# Reading an antibody interface with ribosomal protein bL28

The binder, an antibody Fv, covers a mostly helical surface of large ribosomal subunit protein bL28, where charged side chains mingle with hydrophobic ones.

Target: MARRCELTGKGTQTGHLVSHSNHKTKTVFRPNLVNVTLQSDALGRSIRLRVSANALRTVDHRGGLDAFLVKAPAGELSPGALILKRDIEKKLAAN

Starting binder: VH: QVQLQESGAEVMKPGASVKISCKATGYTFTSFFIEWMKQRPGGGLEYIGEIFPKNGLTYYNEKFKGKATFTADTSSNTAYMQLSSLTSEDSAVYYCARLISATGYWGQGTTLTVSS VL: DIELTQSPATLSVTPGDSVSLSCRASQSDGDDLHWYQQKSHEPPRLLIKYVKELESGIPSRFSGSGSGTDFTLSINSVETEDFGMYFCGQYGTWQYTFGGGTKLEIK

Co-folded model of the target and the binder:
């Protein structure tokens, strides 16, 4: 739960590997979470987010954080990202 | 303010192609998607797809793949939709829009009539 | 994809009546449901976003309610300028989807 992508809310995968030496090592397969700073032109600031590599690629493919959040379905966003989405929408609608 | 101005009404014959334009003013054209919608007489709206002018990224509703092609000219701040192989089913009003989720700006609509 | 089913297709009313328009989604989309009004030869106009948030400049006689898959647009005391088409719309699958509409017409 605490290891979730801050854009999509998708959690980490946890797994175990058993070595040939029969050591029981608890290896947590951390998702490809990266800490990134993404620019929001609508909010006029940079936002530090911990996101999956897949989510980051989607943000880039969609044309940046603002465009991604505006277009992302609400049901595919974490609660925190949904707040960002709503804030960005409000800024873009207000001239 | 933000304005989307579409090209004028078109009357076309079956089998032809048409290109509808959507000129944007009052905002940074390259920073927002342009959506395209179809509305048949007496019917609801259908989403055709969208283009992101900054990089030409396009998305099409599967129903309209092969029918519609989007382009954008960043030097003239104009988006285009080309409809190919026209049939009577393509007779409709076509809107361009700049939507920020539910909120946004719409063109005035372009009426296309396809008749034999 | 999410399908939106509106009912009734037509409502015939006298100014001053209160009415409710229904929109049903084929599946829940996180209440990403919006209401639009469309007059003849005009593009759609947003009335209500996210089920119940009244858009700026829209009269308070319009209100929205519902959750999950069932949503309602209510007009308290219909005025003559309210006649026209009403659509629900959503953006729950990276595409816009609209209902077939309800025509509000004078009785």
């Amino acid at each position: 739960m605490a290891r979730r992508c801050e854009l999509t809310g998708k959690g980490t995968q946890t797994g175990h590997l058993v070595s040939h030496s029969n050591h029981k090592t608890k290896t947590v397969f951390r998702p490809n979470l990266v800490n990134v700073t993404l620019q929001s032109d609508a909010l006029g600031r940079s936002i530090r987010l911990r996101v999956s590599a897949n989510a980051l690629r989607t943000v880039d493919h969609r044309g940046g954080l603002d465009a991604f959040l505006v277009k992302a379905p609400a049901g595919e966003l974490s609660p925190g990202a949904l707040i960002l989405k709503r804030d960005i929408e409000k800024k873009l609608a207000a001239n | 303010q933000v304005q989307l101005q579409e090209s004028g009404a078109e009357v076309m014959k079956p089998g032809a192609s048409v290109k509808i334009s959507c000129k944007a003013t009052g905002y940074t054209f390259t920073s927002f998607f342009i959506e395209w919608m179809k509305q048949r007489p007496g019917g609801g709206l259908e989403y055709i797809g969208e283009i992101f002018p900054k990089n030409g990224l396009t998305y099409y509703n599967e129903k309209f793949k092969g029918k519609a092609t989007f382009t954008a000219d960043t030097s003239s701040n104009t988006a285009y939709m080309q409809l190919s192989s026209l049939t009577s089913e393509d007779s409709a009003v076509y809107y361009c829009a700049r939507l920020i989720s539910a909120t946004g700006y719409w063109g005035q609509g372009t009426t296309l009539t396809v008749s034999s | 994809d999410i399908e939106l089913t509106q009912s009734p297709a037509t409502l015939s009313v006298t100014p001053g009546d209160s009415v409710s328009l229904s929109c049903r989604a084929s599946q829940s989309d996180g209440d990403d449901l919006h209401w639009y009004q469309q007059k003849s030869h005009e593009p759609p106009r947003l009335l209500i976003k996210y089920v119940k948030e009244l858009e700026s400049g829209i009269p308070s006689r319009f209100s929205g309610s519902g959750s999950g898959t069932d949503f309602t647009l209510s007009i308290n005391s219909v005025e003559t300028e309210d006649f026209g088409m009403y659509f629900c719309g959503q953006y729950g699958t990276w595409q816009y989807t609209f209902g077939g509409g309800t025509k509000l017409e004078i009785k």

Binder residues carry HC (heavy chain) or LC (light chain); unprefixed residues are the target's. Numbering is sequential along each chain. All structures and binding outcomes here come from computation rather than experiment. Each mutant is built on, and compared with, the current lead.

## HC Tyr59Trp

What would you expect from this CDR-H2 substitution?

Prediction: Roughly unchanged binding. Tyrosine rests against Arg62; the larger tryptophan also reaches His61, without evident benefit. The starting design remains the current lead.

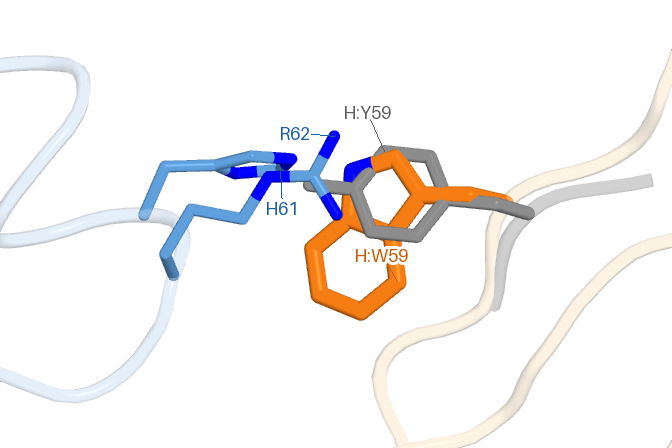
HC Tyr59Trp beside His61 and Arg62, with the old side chain gray, the new orange and target residues blue. Throughout, dashed lines are the polar contacts of just the one model drawn; the description keeps to bonds found in a majority of the models.

## HC Leu57Asn

How would you characterise this CDR-H2 substitution's effect?

Prediction: Favourable; binding improves. Leucine merely leans on His61, whereas asparagine hydrogen-bonds to its backbone and side chain, and HC Tyr59 gains contact with it too. An amide seems to suit this polar spot, and it is carried forward.

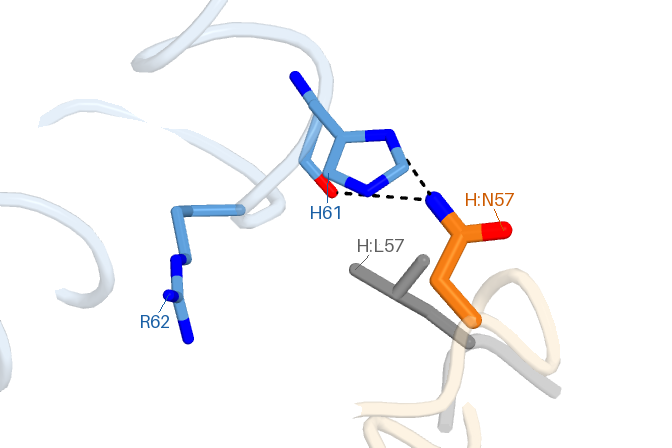
HC Leu57Asn beside His61 and Arg62.

## HC Phe32Tyr, HC Glu50Tyr, HC Asn55Asp

Is this mutant an upgrade over the current lead?

Prediction: No, a large downgrade, with no reliable placement on the target. In the lead, HC Phe32 contacts Leu92, HC Glu50 forms salt bridges with Arg62 and Lys71, and HC Asn55 hydrogen-bonds to His61's backbone. Losing the salt bridges is a plausible but unisolated cause.

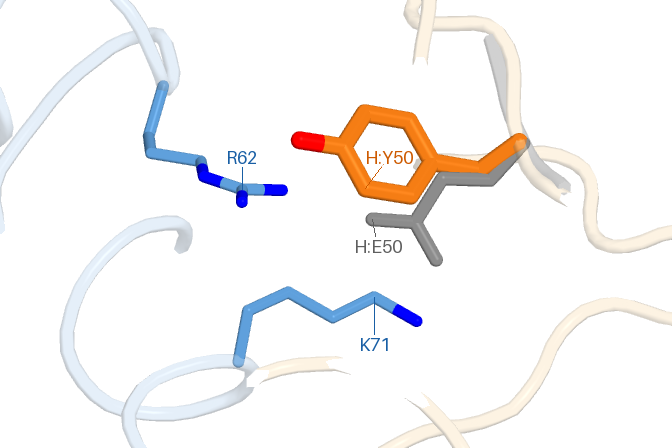
HC Glu50Tyr, overlaid on the earlier pose, near Arg62 and Lys71.

## HC Asn57Asp, HC Tyr59Gly, HC Ile100Leu

Is binding impaired by these substitutions?

Prediction: Yes, severely, leaving the new contacts uncertain. Aspartate removes a hydrogen-bond donor beside His61, glycine deletes the ring against His61 and Arg62, and leucine reshapes the CDR-H3 side chain facing Val70, Glu89 and Leu92. Any could contribute.

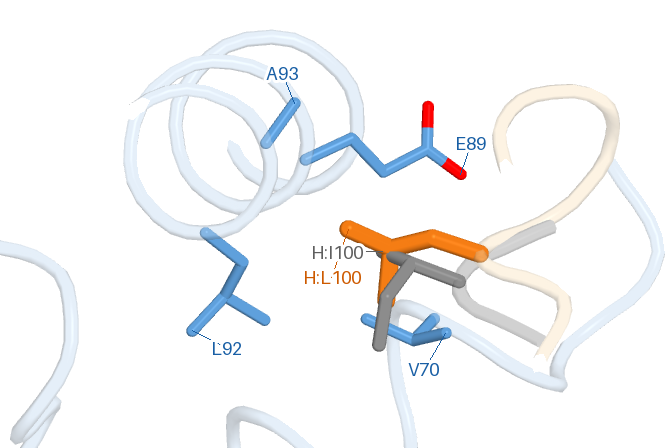
HC Ile100Leu among Val70, Glu89, Leu92 and Ala93.

## HC Phe52Gly, LC Asp32Pro, LC Tyr50Asp

What affinity change is expected for this mutant?

Prediction: A large decrease, without a dependable binding geometry. In the lead, HC Phe52 covers Gly63 and Ala67, while LC Asp32 has no lasting contact. LC Tyr50 lies against Arg86 and hydrogen-bonds to Glu89, which aspartate might repel.

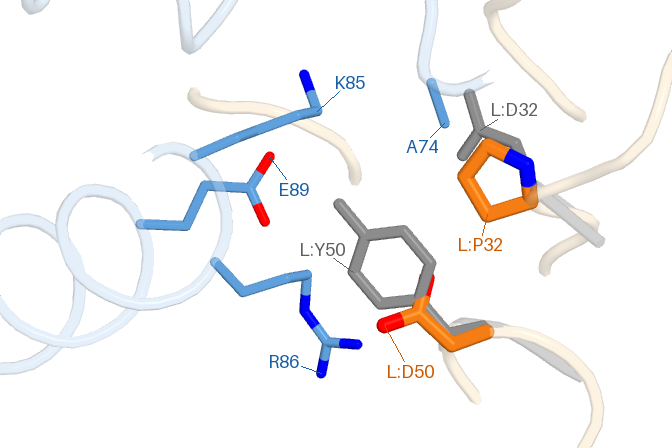
LC Tyr50Asp and LC Asp32Pro, overlaid on the earlier pose, near Ala74, Arg86 and Glu89.

## HC Phe33Gln, LC Gly92Asn

What would you expect from this pair?

Prediction: Probably much weaker binding; no convincing complex emerges. The original HC Phe33 in CDR-H1 contacts Ala67 and Lys71, while LC Gly92 only grazes Pro73. Altered packing or strain from replacing glycine in CDR-L3 could be responsible.

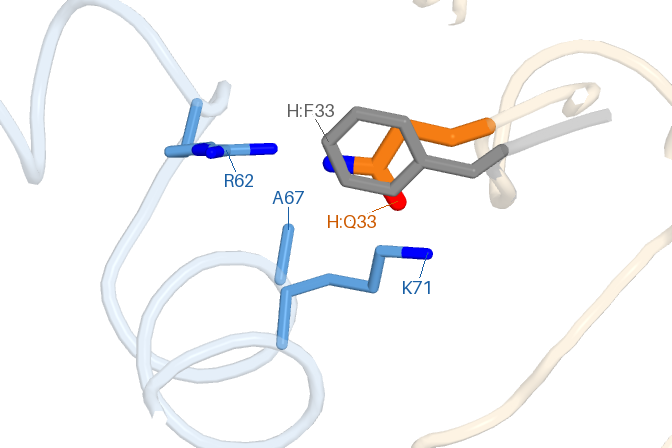
HC Phe33Gln near Arg62, Ala67 and Lys71.

## HC Phe33Ala, HC Asn57Ile, LC Tyr91Arg

How would you characterise their combined effect?

Prediction: Strongly unfavourable, with the binder's position unresolved. Alanine removes the ring beside Ala67 and Lys71, isoleucine cannot reproduce the hydrogen bonds to His61, and arginine brings positive charge where tyrosine brushes Lys71. Their contributions cannot be separated here.

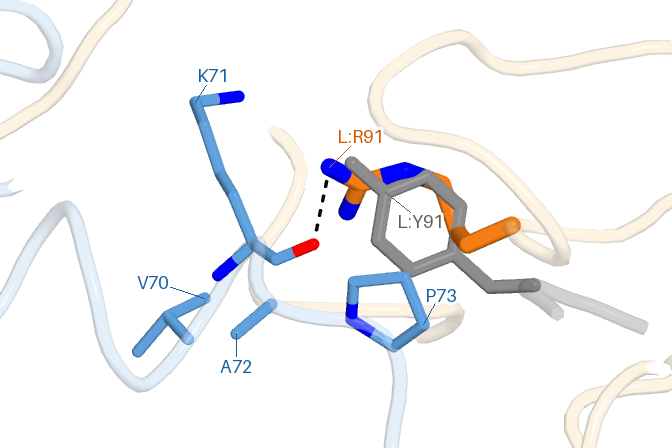
LC Tyr91Arg near Val70, Lys71, Ala72 and Pro73.

## HC Phe52Trp, HC Asn57Met

Is this CDR-H2 pair an upgrade?

Prediction: No, a steep downgrade that yields no trustworthy contacts. Tryptophan may crowd Gly63 and Ala67, where phenylalanine fits, and methionine lacks the amide that bonds to His61.

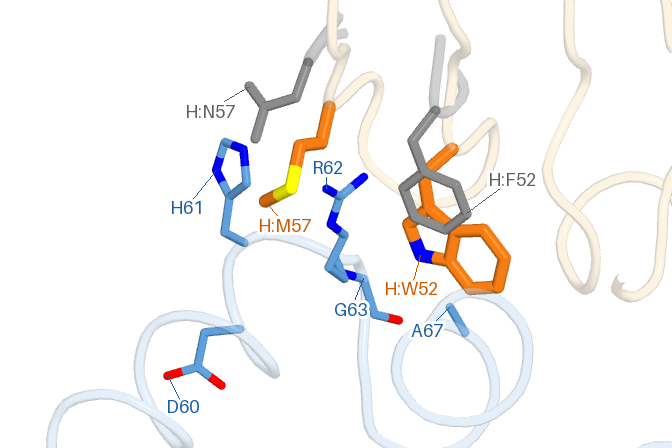
HC Phe52Trp and HC Asn57Met near His61, Gly63 and Ala67.

## HC Phe33Asp, HC Phe52Tyr

Do these substitutions impair binding?

Prediction: Yes, greatly, and the arrangement becomes uncertain. In the lead, both phenylalanines meet Ala67, with HC Phe33 also against Lys71 and HC Phe52 against Gly63. Burying aspartate's charge may cost more than adding tyrosine's hydroxyl.

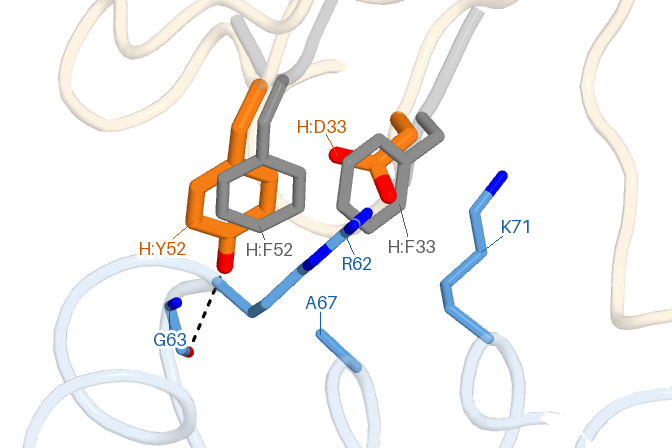
HC Phe52Tyr and HC Phe33Asp near Gly63, Ala67 and Lys71.

## HC Ile100Met, LC Trp94His

What affinity change is expected from this pair?

Prediction: A large decrease, with neither new side chain reliably placed. LC Trp94 spans Arg62, Phe68, Lys71, Ala72 and Pro73 and hydrogen-bonds to Glu76; histidine is probably too small to match it. Flexible methionine may also fit Val70, Glu89 and Leu92 less neatly than isoleucine.

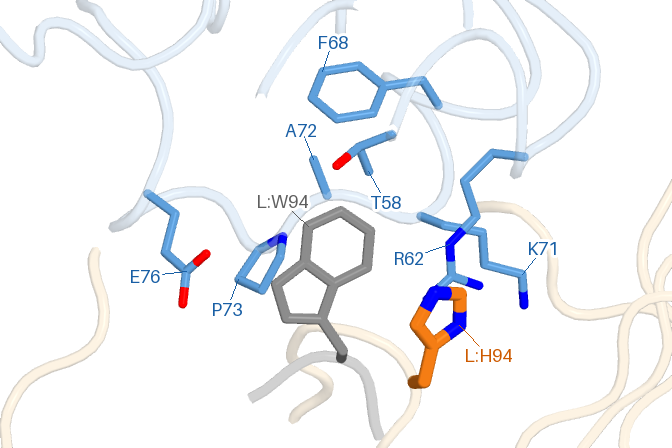
LC Trp94His, overlaid on the earlier pose, near Arg62, Phe68, Lys71 and Glu76.

## LC Thr93Ser

What would you expect from this CDR-L3 substitution?

Prediction: Roughly unchanged binding, and it is not kept. Threonine skims Pro73; serine skims Pro73 and Glu76, so the methyl group appears dispensable. LC Asp32 gains a hydrogen bond to Ala74's backbone without evident benefit.

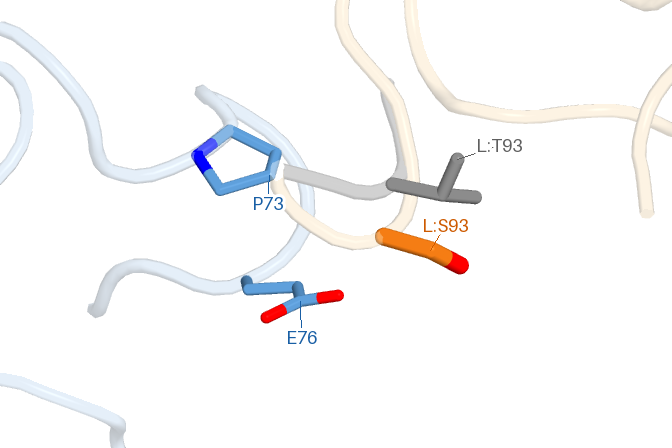
LC Thr93Ser near Pro73 and Glu76.

## HC Phe32Leu

How would you characterise this CDR-H1 substitution's effect?

Prediction: Neutral, so the current lead stands. Phenylalanine rests on Leu92, which leucine only grazes. HC Ser101 gains hydrogen bonds to Lys85 and Val70's backbone, perhaps compensating.

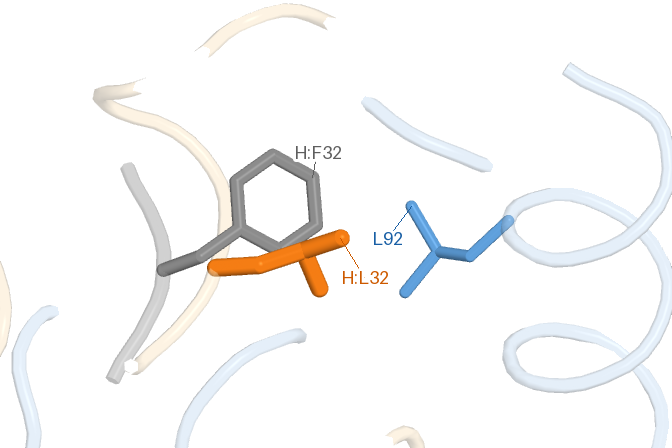
HC Phe32Leu beside Leu92.

## HC Phe32Leu, HC Phe52Tyr, HC Ile100Ser

Is this mutant an upgrade over the current lead?

Prediction: Yes, and all three substitutions are carried forward. Leucine keeps the Leu92 contact, tyrosine keeps Ala67 but leaves Gly63, and serine trades isoleucine's packing for glancing contact with Val70, Lys71 and Glu89.

Elsewhere, HC Lys54 gains a salt bridge with Asp41, LC Asp32 hydrogen-bonds to Ala74's backbone, and LC Tyr50 meets Ala74. Smaller side chains may let the loops settle better, though no single substitution can be credited.

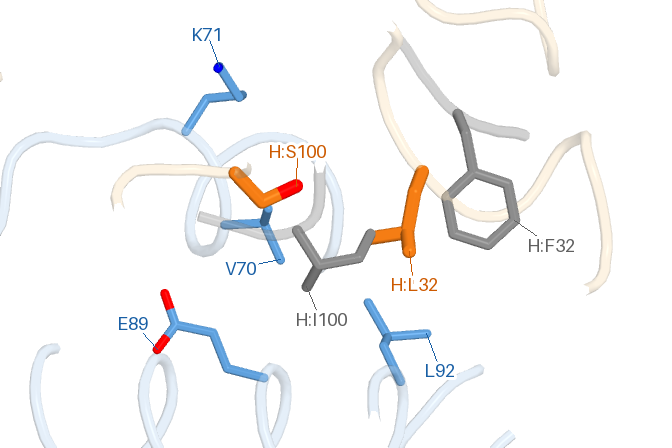
HC Ile100Ser and HC Phe32Leu near Val70, Lys71, Glu89 and Leu92.

## HC Tyr52Asn, HC Lys54Phe, LC Tyr96Gly

Is binding impaired in this mutant?

Prediction: Yes, severely, with no credible fit. Asparagine removes the ring against Ala67, phenylalanine cannot form the salt bridge with Asp41, and glycine forfeits tyrosine's hydrogen bond to Lys71. Which loss matters most is unclear.

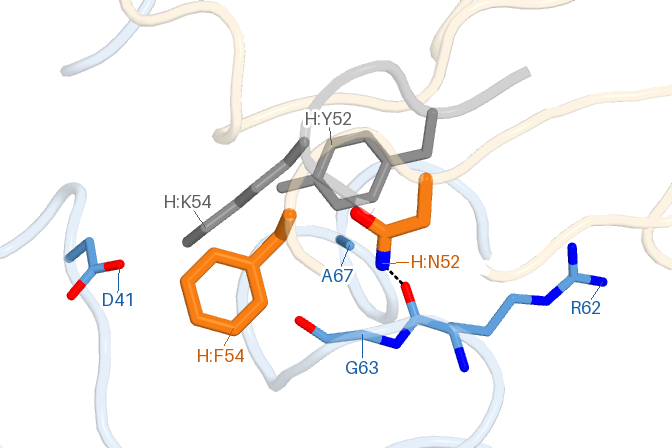
HC Tyr52Asn and HC Lys54Phe near Asp41, Arg62, Gly63 and Ala67.

## HC Glu35Gln

What affinity change is expected from this CDR-H1 substitution?

Prediction: A large decrease, and the complex becomes ill-defined. Glutamate forms a salt bridge with Lys71. Glutamine has nearly the same shape but is neutral, suggesting that the charge itself matters here.

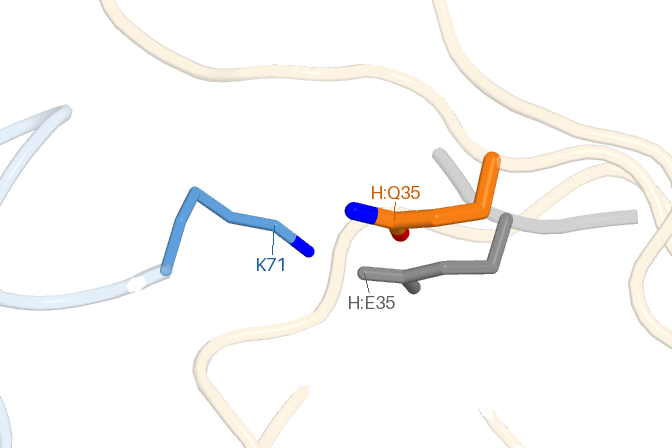
HC Glu35Gln beside Lys71.

## HC Ser31Glu, LC Tyr50Phe

What would you expect from these substitutions?

Prediction: Likely weaker binding. Serine and glutamate alike only brush Leu92. In CDR-L2, phenylalanine loses tyrosine's hydrogen bond to Glu89 and its packing against Ala74 and Arg86. The LC Glu53 salt bridge with Arg86 and the HC Leu32 contact with Leu92 also disappear, though HC Ser101 reaches Glu89. The missing hydroxyl is a plausible, unproven cause.

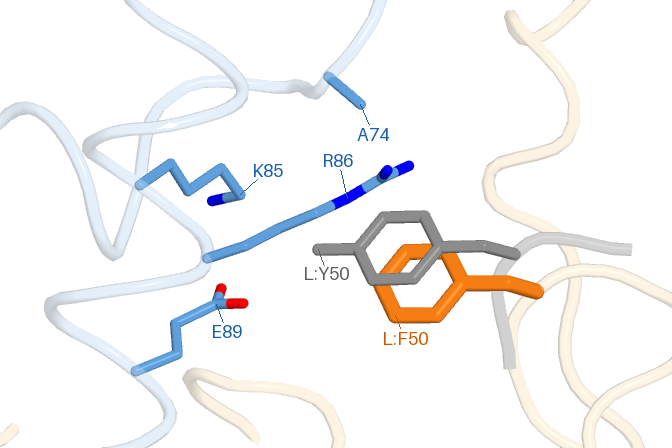
LC Tyr50Phe near Ala74, Lys85, Arg86 and Glu89.

## HC Lys54Asn, LC Tyr50His, LC Tyr91His

How would you characterise this mutant?

Prediction: Unfavourable; binding suffers. Asparagine gives up the Asp41 salt bridge. LC His50 loses the Glu89 hydrogen bond and scarcely reaches Arg86, which also parts from LC Glu53. LC His91 only skims Lys71 through Pro73, where tyrosine packs and hydrogen-bonds to Lys71's backbone. These losses apparently outweigh a new contact between HC Ser101 and Glu89.

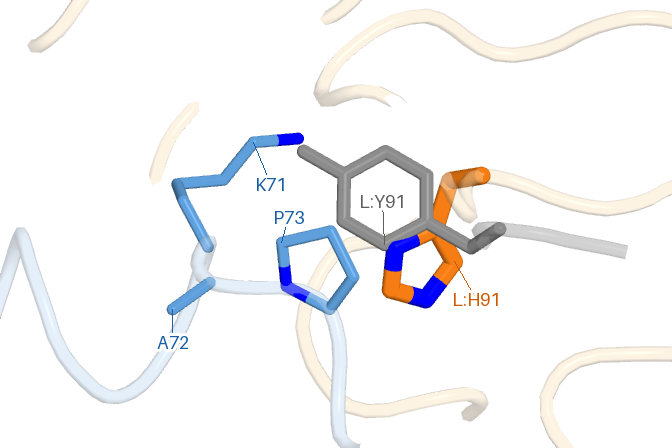
LC Tyr91His near Lys71, Ala72 and Pro73.

## HC Phe33Ala, LC Tyr91Ser

Is this pair an upgrade over the current lead?

Prediction: Yes, a large one, and both are kept. Two rings flanking Lys71 disappear, along with a hydrogen bond to its backbone; alanine just grazes Ala67, and serine Pro73. The binder shifts: HC Leu32 meets Asp66, and HC Tyr52 lies against and hydrogen-bonds to Arg62, while HC Lys54 leaves Asp41 and LC Tyr50 leaves Ala74.

Removing bulk may permit a better fit. HC Phe33Ala also appears in an unfavourable mutant, so the accompanying residues seem to matter.

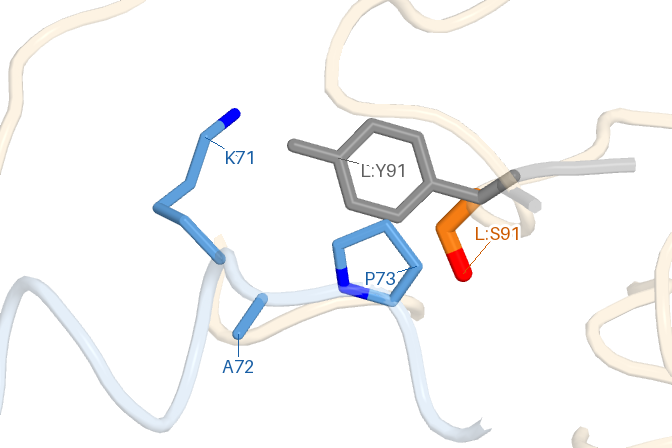
LC Tyr91Ser near Lys71, Ala72 and Pro73.

## The resulting design

This last mutant is the overall best, predicted to bind far better than the start, with a confidently modelled interface. It carries HC Phe32Leu, HC Phe33Ala, HC Phe52Tyr, HC Leu57Asn, HC Ile100Ser and LC Tyr91Ser.

Final binder: VH: QVQLQESGAEVMKPGASVKISCKATGYTFTSLAIEWMKQRPGGGLEYIGEIYPKNGNTYYNEKFKGKATFTADTSSNTAYMQLSSLTSEDSAVYYCARLSSATGYWGQGTTLTVSS VL: DIELTQSPATLSVTPGDSVSLSCRASQSDGDDLHWYQQKSHEPPRLLIKYVKELESGIPSRFSGSGSGTDFTLSINSVETEDFGMYFCGQSGTWQYTFGGGTKLEIK

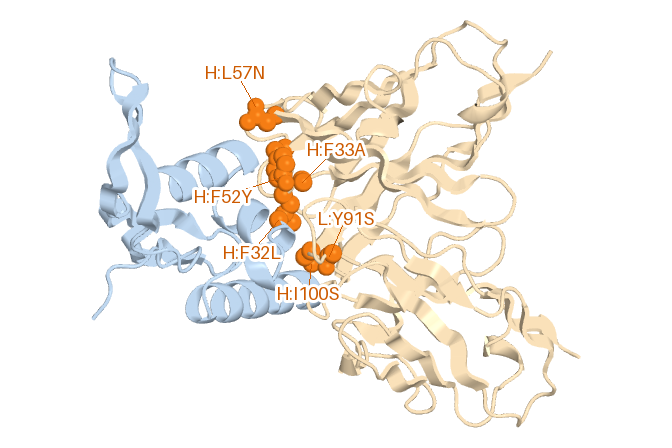
The final complex, with the target pale blue, the binder pale orange and substituted side chains as orange spheres.

## What bL28 wants from a binder

The predictions favour acidic side chains facing the target's basic ones: HC Glu50 at Arg62 and Lys71, and LC Glu53 at Arg86. They also favour keeping HC Glu35, although its Lys71 salt bridge is not among the final design's main contacts.

The favoured aromatics combine packing with hydrogen bonding: LC Trp94 bonds to Glu76, LC Tyr50 to Glu89 and HC Tyr52 to Arg62. Amides at HC Asn55 and HC Asn57 suit His61's backbone, while HC Ser101 bonds to Lys85 and Val70's backbone. Small residues at HC 33, HC 100 and LC 91 are favoured in combination.

The predictions argue against neutralising HC Glu35. Less directly, since these substitutions come in groups, they discourage shrinking LC Trp94, removing LC Tyr50's hydroxyl, making HC 57 hydrophobic or placing arginine beside Lys71.